An antibody Fv against a Pseudomonas DUF1311 domain-containing protein

The binder covers a mostly helical surface of a DUF1311 domain-containing protein from Pseudomonas, where an acidic stretch lies beside a largely uncharged patch. Every structure described here, and every gain, loss or lack of change in binding, is a computational estimate rather than a measurement.

Target sequence: MMALSGFTNERIPIVYRKASLILCLSCLPFLSQAADYDIKKYCAKVSESVGGSAQIELGCRDLEADAKAEIPAKNASPKILKYCDQVAKSVGGSYQILGGCIDQELEAQAQLDK

Starting Fv: VH: EVQLVQSGAEVKKPGASVKVSCKASGYTFTRYRMYWVRQAPGQGLEWIGEIHIRRLKTNFNEKFKSRATLTVDTSTSTAYLELSSLRSEDTAVYYCARWTSEDYWGQGTLVTVSS VL: DIQMTQSPSSLSASVGDRVTITCKASQNIIFQLAWFQQKPGKAPKGLIYSAVFRDSGVPSRFSGSGSGTDFTLTISSLQPEDFATYYCQQRFLIPYTFGQGTKVEIK

Numbering is sequential along each chain and follows no antibody scheme. Binder residues are labelled heavy or light. At the start, the heavy chain faces target Asp62, Leu63, Asp66 and Glu70. The light chain covers target Val46, Val50, Gln55 and Ile56, along with the helix from Gln96 to Gln104. Each variant is built on and compared with the baseline, the best design up to that point.

Predicted affinity after heavy R31F stands about level with that of the baseline. Heavy Arg31, in CDR-H1, only grazes target Glu70 and Ala73, and the phenylalanine finds no consistent partner. Elsewhere, heavy Arg55 gains a salt bridge to target Asp66. The arginine at position 31 seems too peripheral for its charge to matter, and the baseline stays.

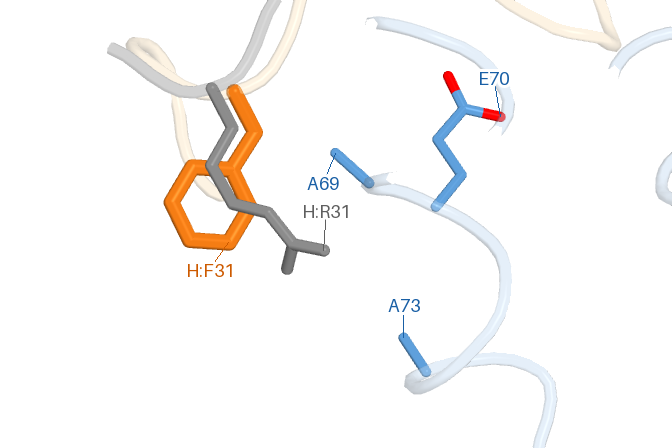
Heavy R31F is shown near target Ala69, Glu70 and Ala73, with the old side chain gray, the new one orange and target residues blue. In every panel, a dashed line is a polar contact in that particular model; some don't hold up in repeat predictions, and the text doesn't count them.

For light F53L, the prediction is, in short, much worse. Light Phe53, in CDR-L2, lies against target Ile97, Gly100, Cys101 and Gln104, whereas the leucine variant cannot be placed reliably on the target. Glycine leaves a helix surface open to a flat ring, and a smaller, branched side chain probably cannot cover it as well. Phenylalanine is retained.

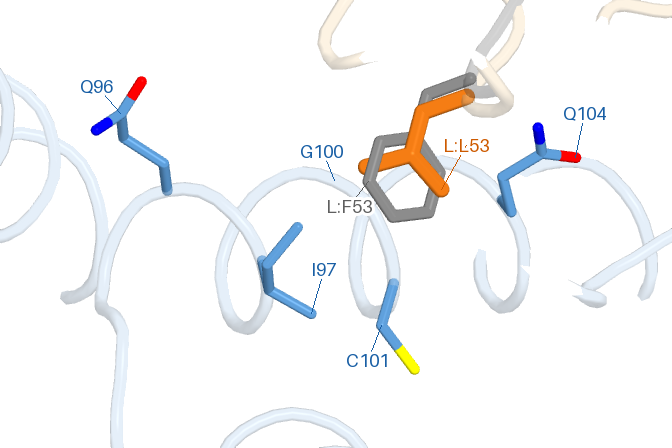
Light F53L is overlaid on the baseline pose beside target Ile97, Gly100, Cys101 and Gln104.

Taken together, heavy Y32F and light F53L appear to disfavor binding strongly in the model. Heavy Tyr32, in CDR-H1, has only a marginal contact with target Glu70, while light Phe53 covers the patch around target Gly100. Again the binding position is uncertain. Light F53L alone is enough to produce such a loss, so this pair says little about heavy Y32F. Neither is kept.

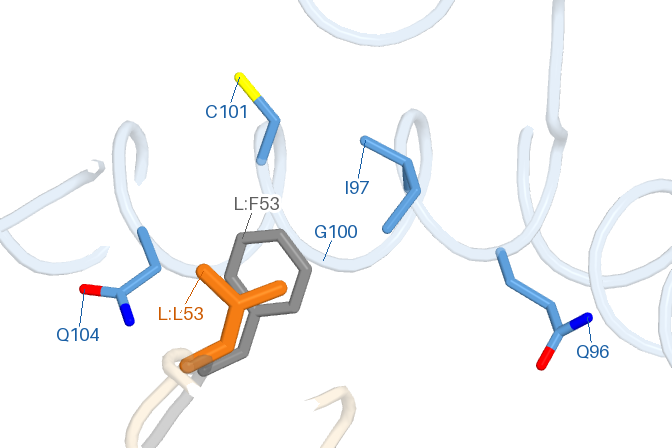
Light F53L from the paired variant is overlaid on the baseline pose near target Ile97, Gly100, Cys101 and Gln104.

The computed effect of light L93D on binding is favorable. Light Leu93, in CDR-L3, rests against target Gln55 and Ile56. Aspartate preserves the Ile56 contact and forms a hydrogen bond with Gln55, whose amide is a natural donor to a carboxylate. This polar match plausibly outweighs the loss of the hydrogen bond between light Gln32 and target Gln96. The variant becomes the baseline.

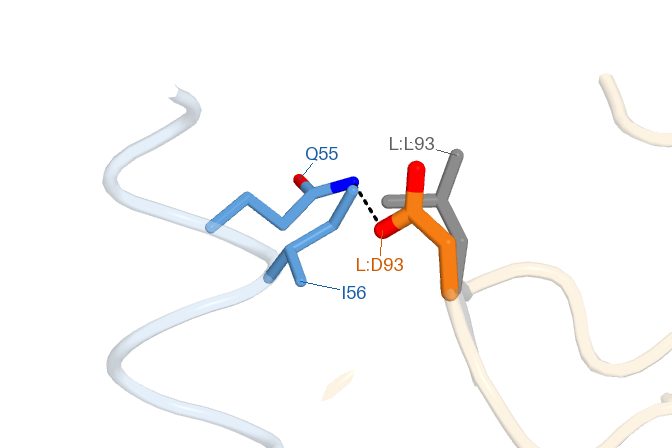
Light L93D is shown with target Gln55 and Ile56.

With heavy Y32F alone, predicted binding is essentially unchanged. In this baseline the ring of heavy Tyr32 leans on target Glu70, and phenylalanine does the same. The hydroxyl appears to add little in this setting, and the replacement is not adopted.

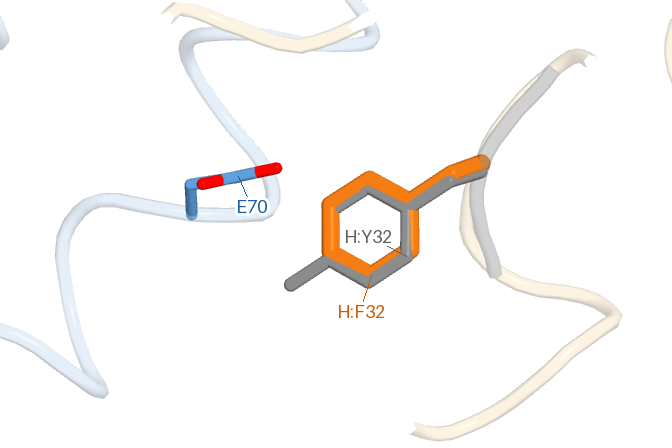
Heavy Y32F is shown beside target Glu70.

Expected affinity after heavy R33L and light R54F falls far below that of the baseline. Heavy Arg33, in CDR-H1, forms a salt bridge with target Asp66, while light Arg54, in CDR-L2, just brushes target Gln104. The variant has no dependable modelled position on the target. Removing a charge partner from the acidic stretch is a plausible cause, but neither replacement is tested separately. Both arginines stay.

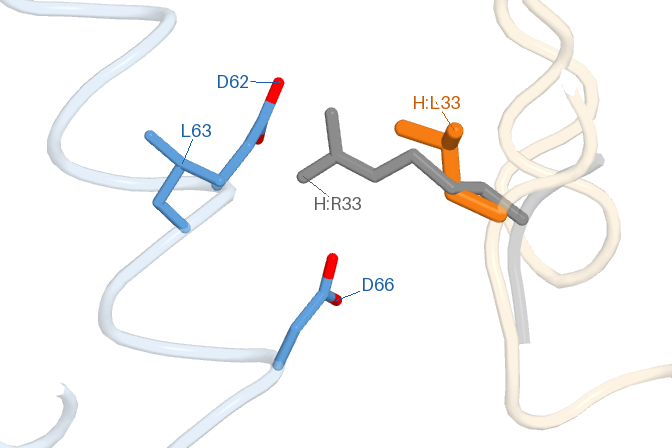
Heavy R33L is overlaid on the baseline pose near target Asp62, Leu63 and Asp66.

Light F31L is best summed up as much worse for predicted binding. Light Phe31, in CDR-L1, sits against target Gln96 and Ile97, while leucine makes only slight contact with Ile97. As at light position 53, hydrophobicity alone seems insufficient, and the reach and broad face of the ring probably matter. The baseline keeps phenylalanine.

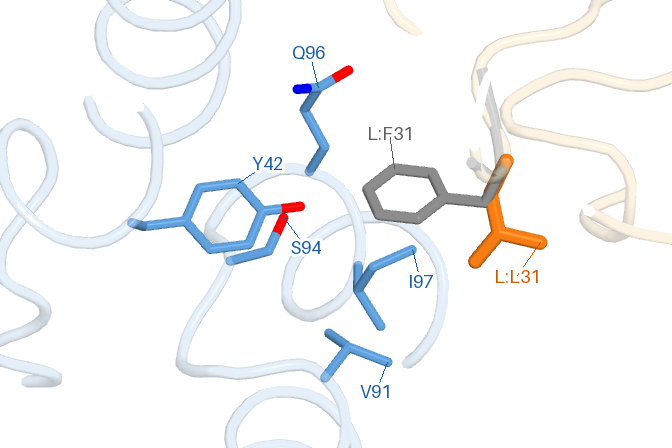
Light F31L is shown among target Tyr42, Val91, Ser94, Gln96 and Ile97.

On its own, light Y49F is predicted to disfavor binding. Light Tyr49, a framework residue, lies over target Gly100 and hydrogen-bonds to target Asp103. Phenylalanine maintains the Gly100 contact but has no hydroxyl to offer the carboxylate. That missing bond is the likely cost, and tyrosine is retained.

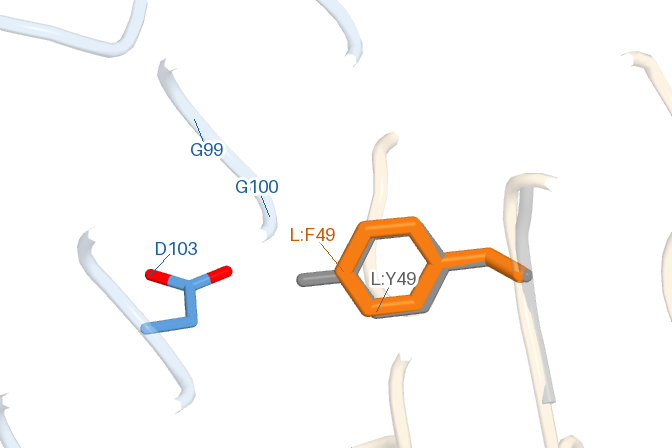
Light Y49F is shown with target Gly99, Gly100 and Asp103.

The joint effect of heavy H52G and light F53W on modelled binding is detrimental. Heavy His52, in CDR-H2, touches target Asp62, a contact that glycine gives up. Light Trp53 keeps the partners of the phenylalanine and also reaches target Val87. Heavy Arg31 settles against target Glu70 and Ala73, and heavy Ser101 gains a hydrogen bond to target Asp103. However, light Tyr49 loses its own bond to Asp103, and light Phe31 loses contact with target Gln96. Either the gap left by glycine or the bulk of tryptophan could be responsible, and the pair is dropped.

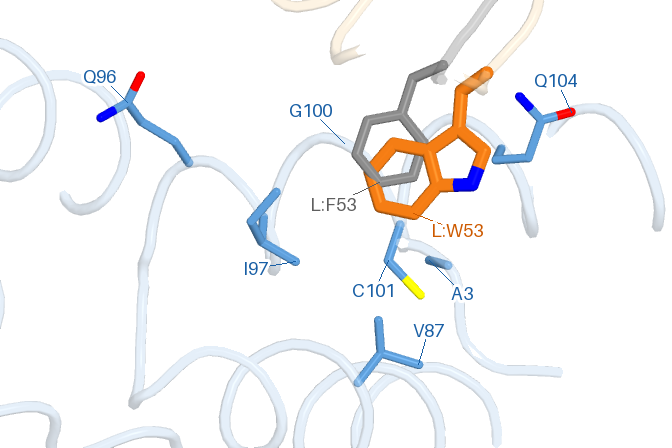
Light F53W is shown with target Val87, Ile97, Gly100, Cys101 and Gln104.

In computed binding, the heavy R55K variant is about unchanged. Arginine and lysine at this CDR-H2 position both form a salt bridge with target Asp62, so either seems adequate. Hydrogen bonds appear from heavy Thr100 to target Glu70 and from light Gln32 to target Gln96, while the backbone bond between light Ile94 and target Gln55 disappears. The baseline stays.

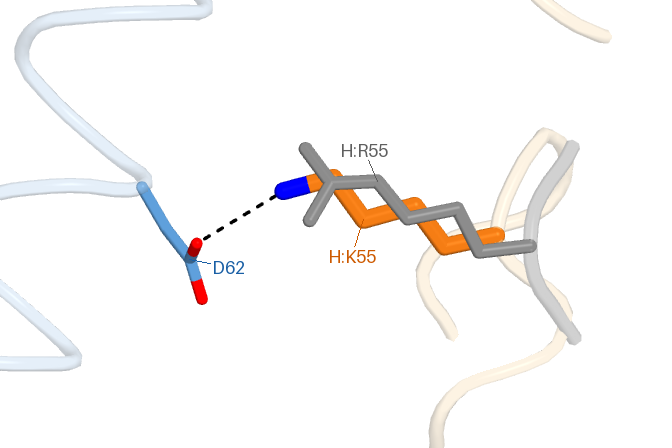
Heavy R55K is shown beside target Asp62, with the earlier binder overlaid on the new pose.

Predicted affinity after heavy W99Y and light I94Y stands below that of the baseline. Heavy Trp99, in CDR-H3, rests on target Leu63, which the smaller tyrosine does not consistently reach. Light Tyr94, in CDR-L3, preserves the isoleucine's contact and backbone hydrogen bond with target Gln55, and heavy His52 gains a hydrogen bond to target Asp62. The lost hydrophobic contact is a reasonable suspect, although the pairing prevents a firm assignment. Neither replacement is kept.

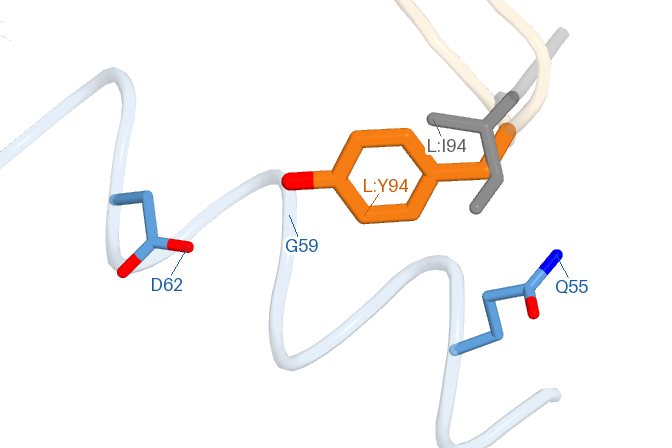
Light I94Y is shown near target Gln55, Gly59 and Asp62.

In a word, the prediction for heavy R31K is neutral. In this baseline, heavy Arg31 hydrogen-bonds to the backbone of target Ala69, which the shorter lysine merely skims. The bond appears dispensable, in line with the tolerance of phenylalanine here, and arginine remains.

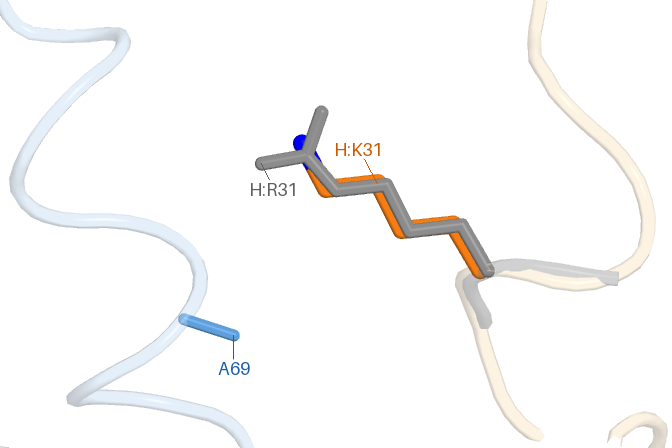
Heavy R31K is shown beside target Ala69, with the earlier binder overlaid on the new pose.

As a pair, light Y49F and light S50D are expected to disfavor binding strongly. Light Phe49 again keeps the contact with target Gly100 and loses the hydrogen bond to target Asp103, although heavy Ser101 gains one. At light position 50, in CDR-L2, both serine and aspartate only graze target Gln96 and Ile97. The loss exceeds that from Y49F alone, which points to an added cost of S50D. The contacts do not explain it, though a carboxylate may be poorly accommodated beside this uncharged patch. Both replacements are set aside.

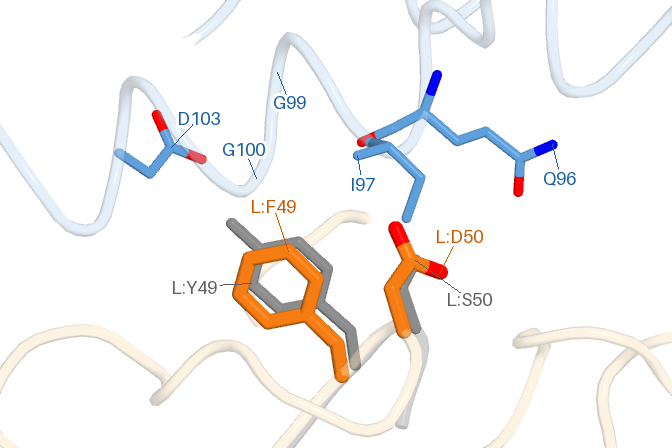
Light Y49F and light S50D are shown with target Gln96, Ile97, Gly100 and Asp103.

The modelled effect of heavy H52R on binding is roughly neutral. Arginine retains the histidine's contact with target Asp62 and adds a salt bridge to target Asp66, while light Ile94 loses its backbone hydrogen bond to target Gln55. These changes may offset each other, or the bridge may add little where heavy Arg33 already pairs with Asp66. The baseline stays.

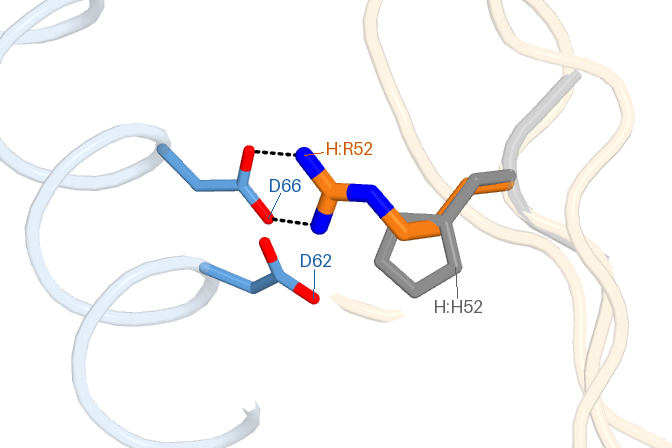
Heavy H52R is shown with target Asp62 and Asp66, with the earlier binder overlaid on the new pose.

With heavy T100N, predicted binding is improved. In this baseline heavy Thr100, in CDR-H3, is only loosely in touch with target Glu70. Asparagine lies against target Asp66 and hydrogen-bonds to its backbone. Hydrogen bonds also form from heavy Tyr32 to target Glu70 and from light Gln32 to target Gln96. The longer amide side chain may seat the loop better against the helix. This variant becomes the baseline, carrying light L93D with it.

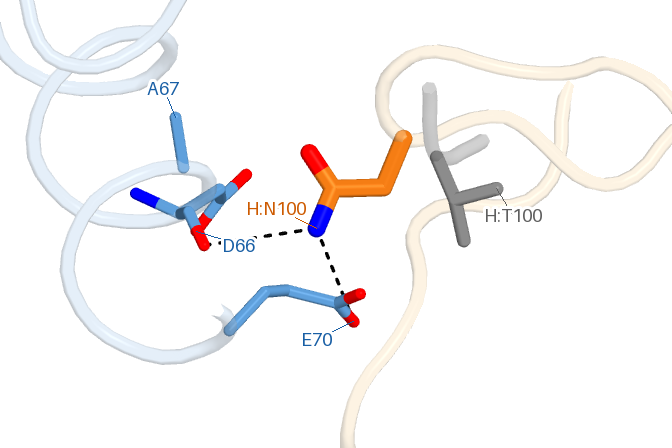
Heavy T100N is shown with target Asp66, Ala67 and Glu70.

Computed affinity after light D93V stands below that of the baseline. Valine keeps the contact with target Ile56 but cannot reproduce the aspartate's hydrogen bond to target Gln55. Light Phe31 also loses contact with target Ser94, and light Ile94 with target Gln55. Both leucine and valine thus trail aspartate, which suggests that the position benefits from a polar partner for Gln55. Aspartate is retained.

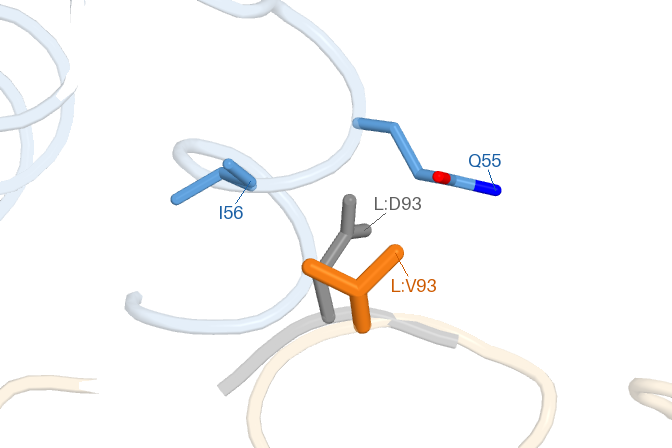
Light D93V is shown with target Gln55 and Ile56.

For heavy H52R combined with light Y96R, the prediction in a word is better. Heavy Arg52 keeps the histidine's contact with target Asp62 and forms salt bridges with both Asp62 and Asp66, while heavy Arg55 loses its bridge to Asp62. Light position 96, in CDR-L3, has no persistent target contact as either tyrosine or arginine. H52R alone is neutral on the earlier baseline and Y96R is never tested alone, so neither can take the credit. The added positive charge may complement the acidic stretch, or light Arg96 may influence neighboring side chains. Both replacements enter the baseline.

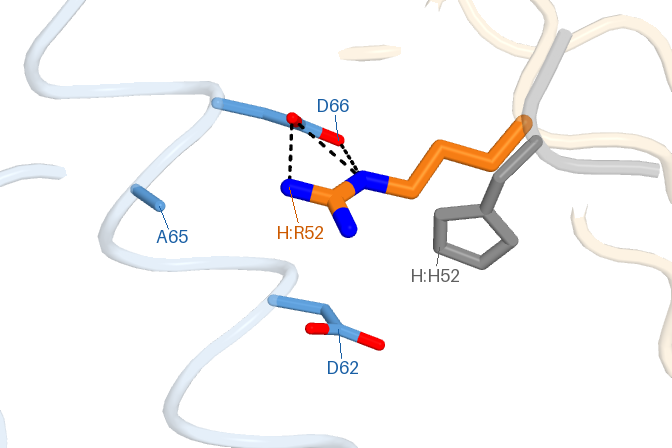
Heavy H52R from the paired variant is shown with target Asp62, Ala65 and Asp66.

By itself, heavy R31N appears about neutral for predicted binding. Heavy Arg31 now forms a salt bridge with target Glu70, which asparagine scarcely reaches. As with phenylalanine and lysine, losing the arginine's contact costs little, suggesting a permissive position at the edge of the interface. The baseline stays.

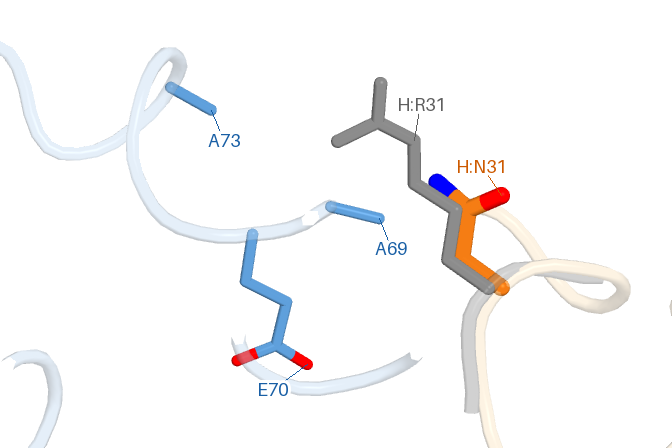
Heavy R31N is shown near target Ala69, Glu70 and Ala73.

The best design overall carries heavy H52R and T100N together with light L93D and Y96R. Its predicted binding is far better than that of the starting Fv, and its interface is modelled with confidence. The contacts of heavy Asn100 with target Asp66 are not among the main ones in this final model, so the explanation for that gain remains tentative.

Final Fv: VH: EVQLVQSGAEVKKPGASVKVSCKASGYTFTRYRMYWVRQAPGQGLEWIGEIRIRRLKTNFNEKFKSRATLTVDTSTSTAYLELSSLRSEDTAVYYCARWNSEDYWGQGTLVTVSS VL: DIQMTQSPSSLSASVGDRVTITCKASQNIIFQLAWFQQKPGKAPKGLIYSAVFRDSGVPSRFSGSGSGTDFTLTISSLQPEDFATYYCQQRFDIPRTFGQGTKVEIK

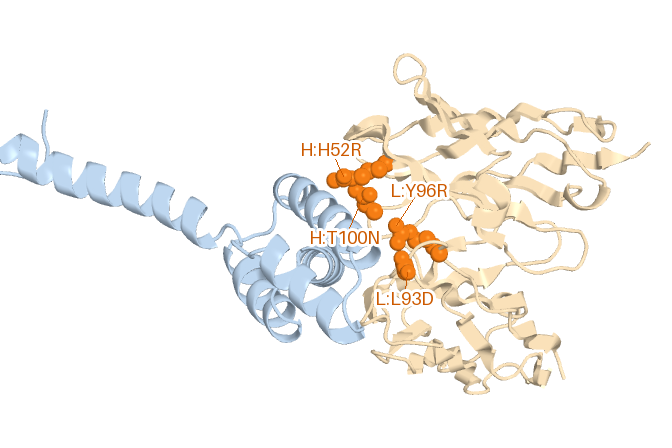
The whole final complex is shown with the target pale blue, the binder pale orange and the side chains that differ from the start as orange spheres.

The predictions favor a binder with aromatic rings over the target's uncharged patch and positive or polar side chains along its acidic stretch. The clearest preferences are for light Phe31 against target Gln96 and Ile97, light Phe53 over target Ile97, Gly100, Cys101 and Gln104, and light Tyr49 with its hydroxyl directed at target Asp103. A hydrogen-bond acceptor for target Gln55 is favored at light position 93, supplied here by aspartate, and asparagine is preferred to threonine at heavy position 100.

Heavy Arg33, Arg52 and Lys57 supply the charge partners for target Asp62 and Asp66, and heavy Trp99 covers target Leu63. The evidence for Arg33, Trp99 and the combination of Arg52 with light Arg96 comes from paired replacements. Heavy Lys57 is never varied, nor are light Asn28, Ile30 and Phe92, which cover target Val46, Val50 and Ile56. Heavy position 31 tolerates varied side chains, and conservative replacements at heavy positions 32 and 55 are neutral where tested alone. The predictions argue against leucine at light position 31 or 53, removal of the light Tyr49 hydroxyl, an aliphatic residue at light position 93 and, less certainly, aspartate at light position 50 or loss of the positive charge at heavy position 33.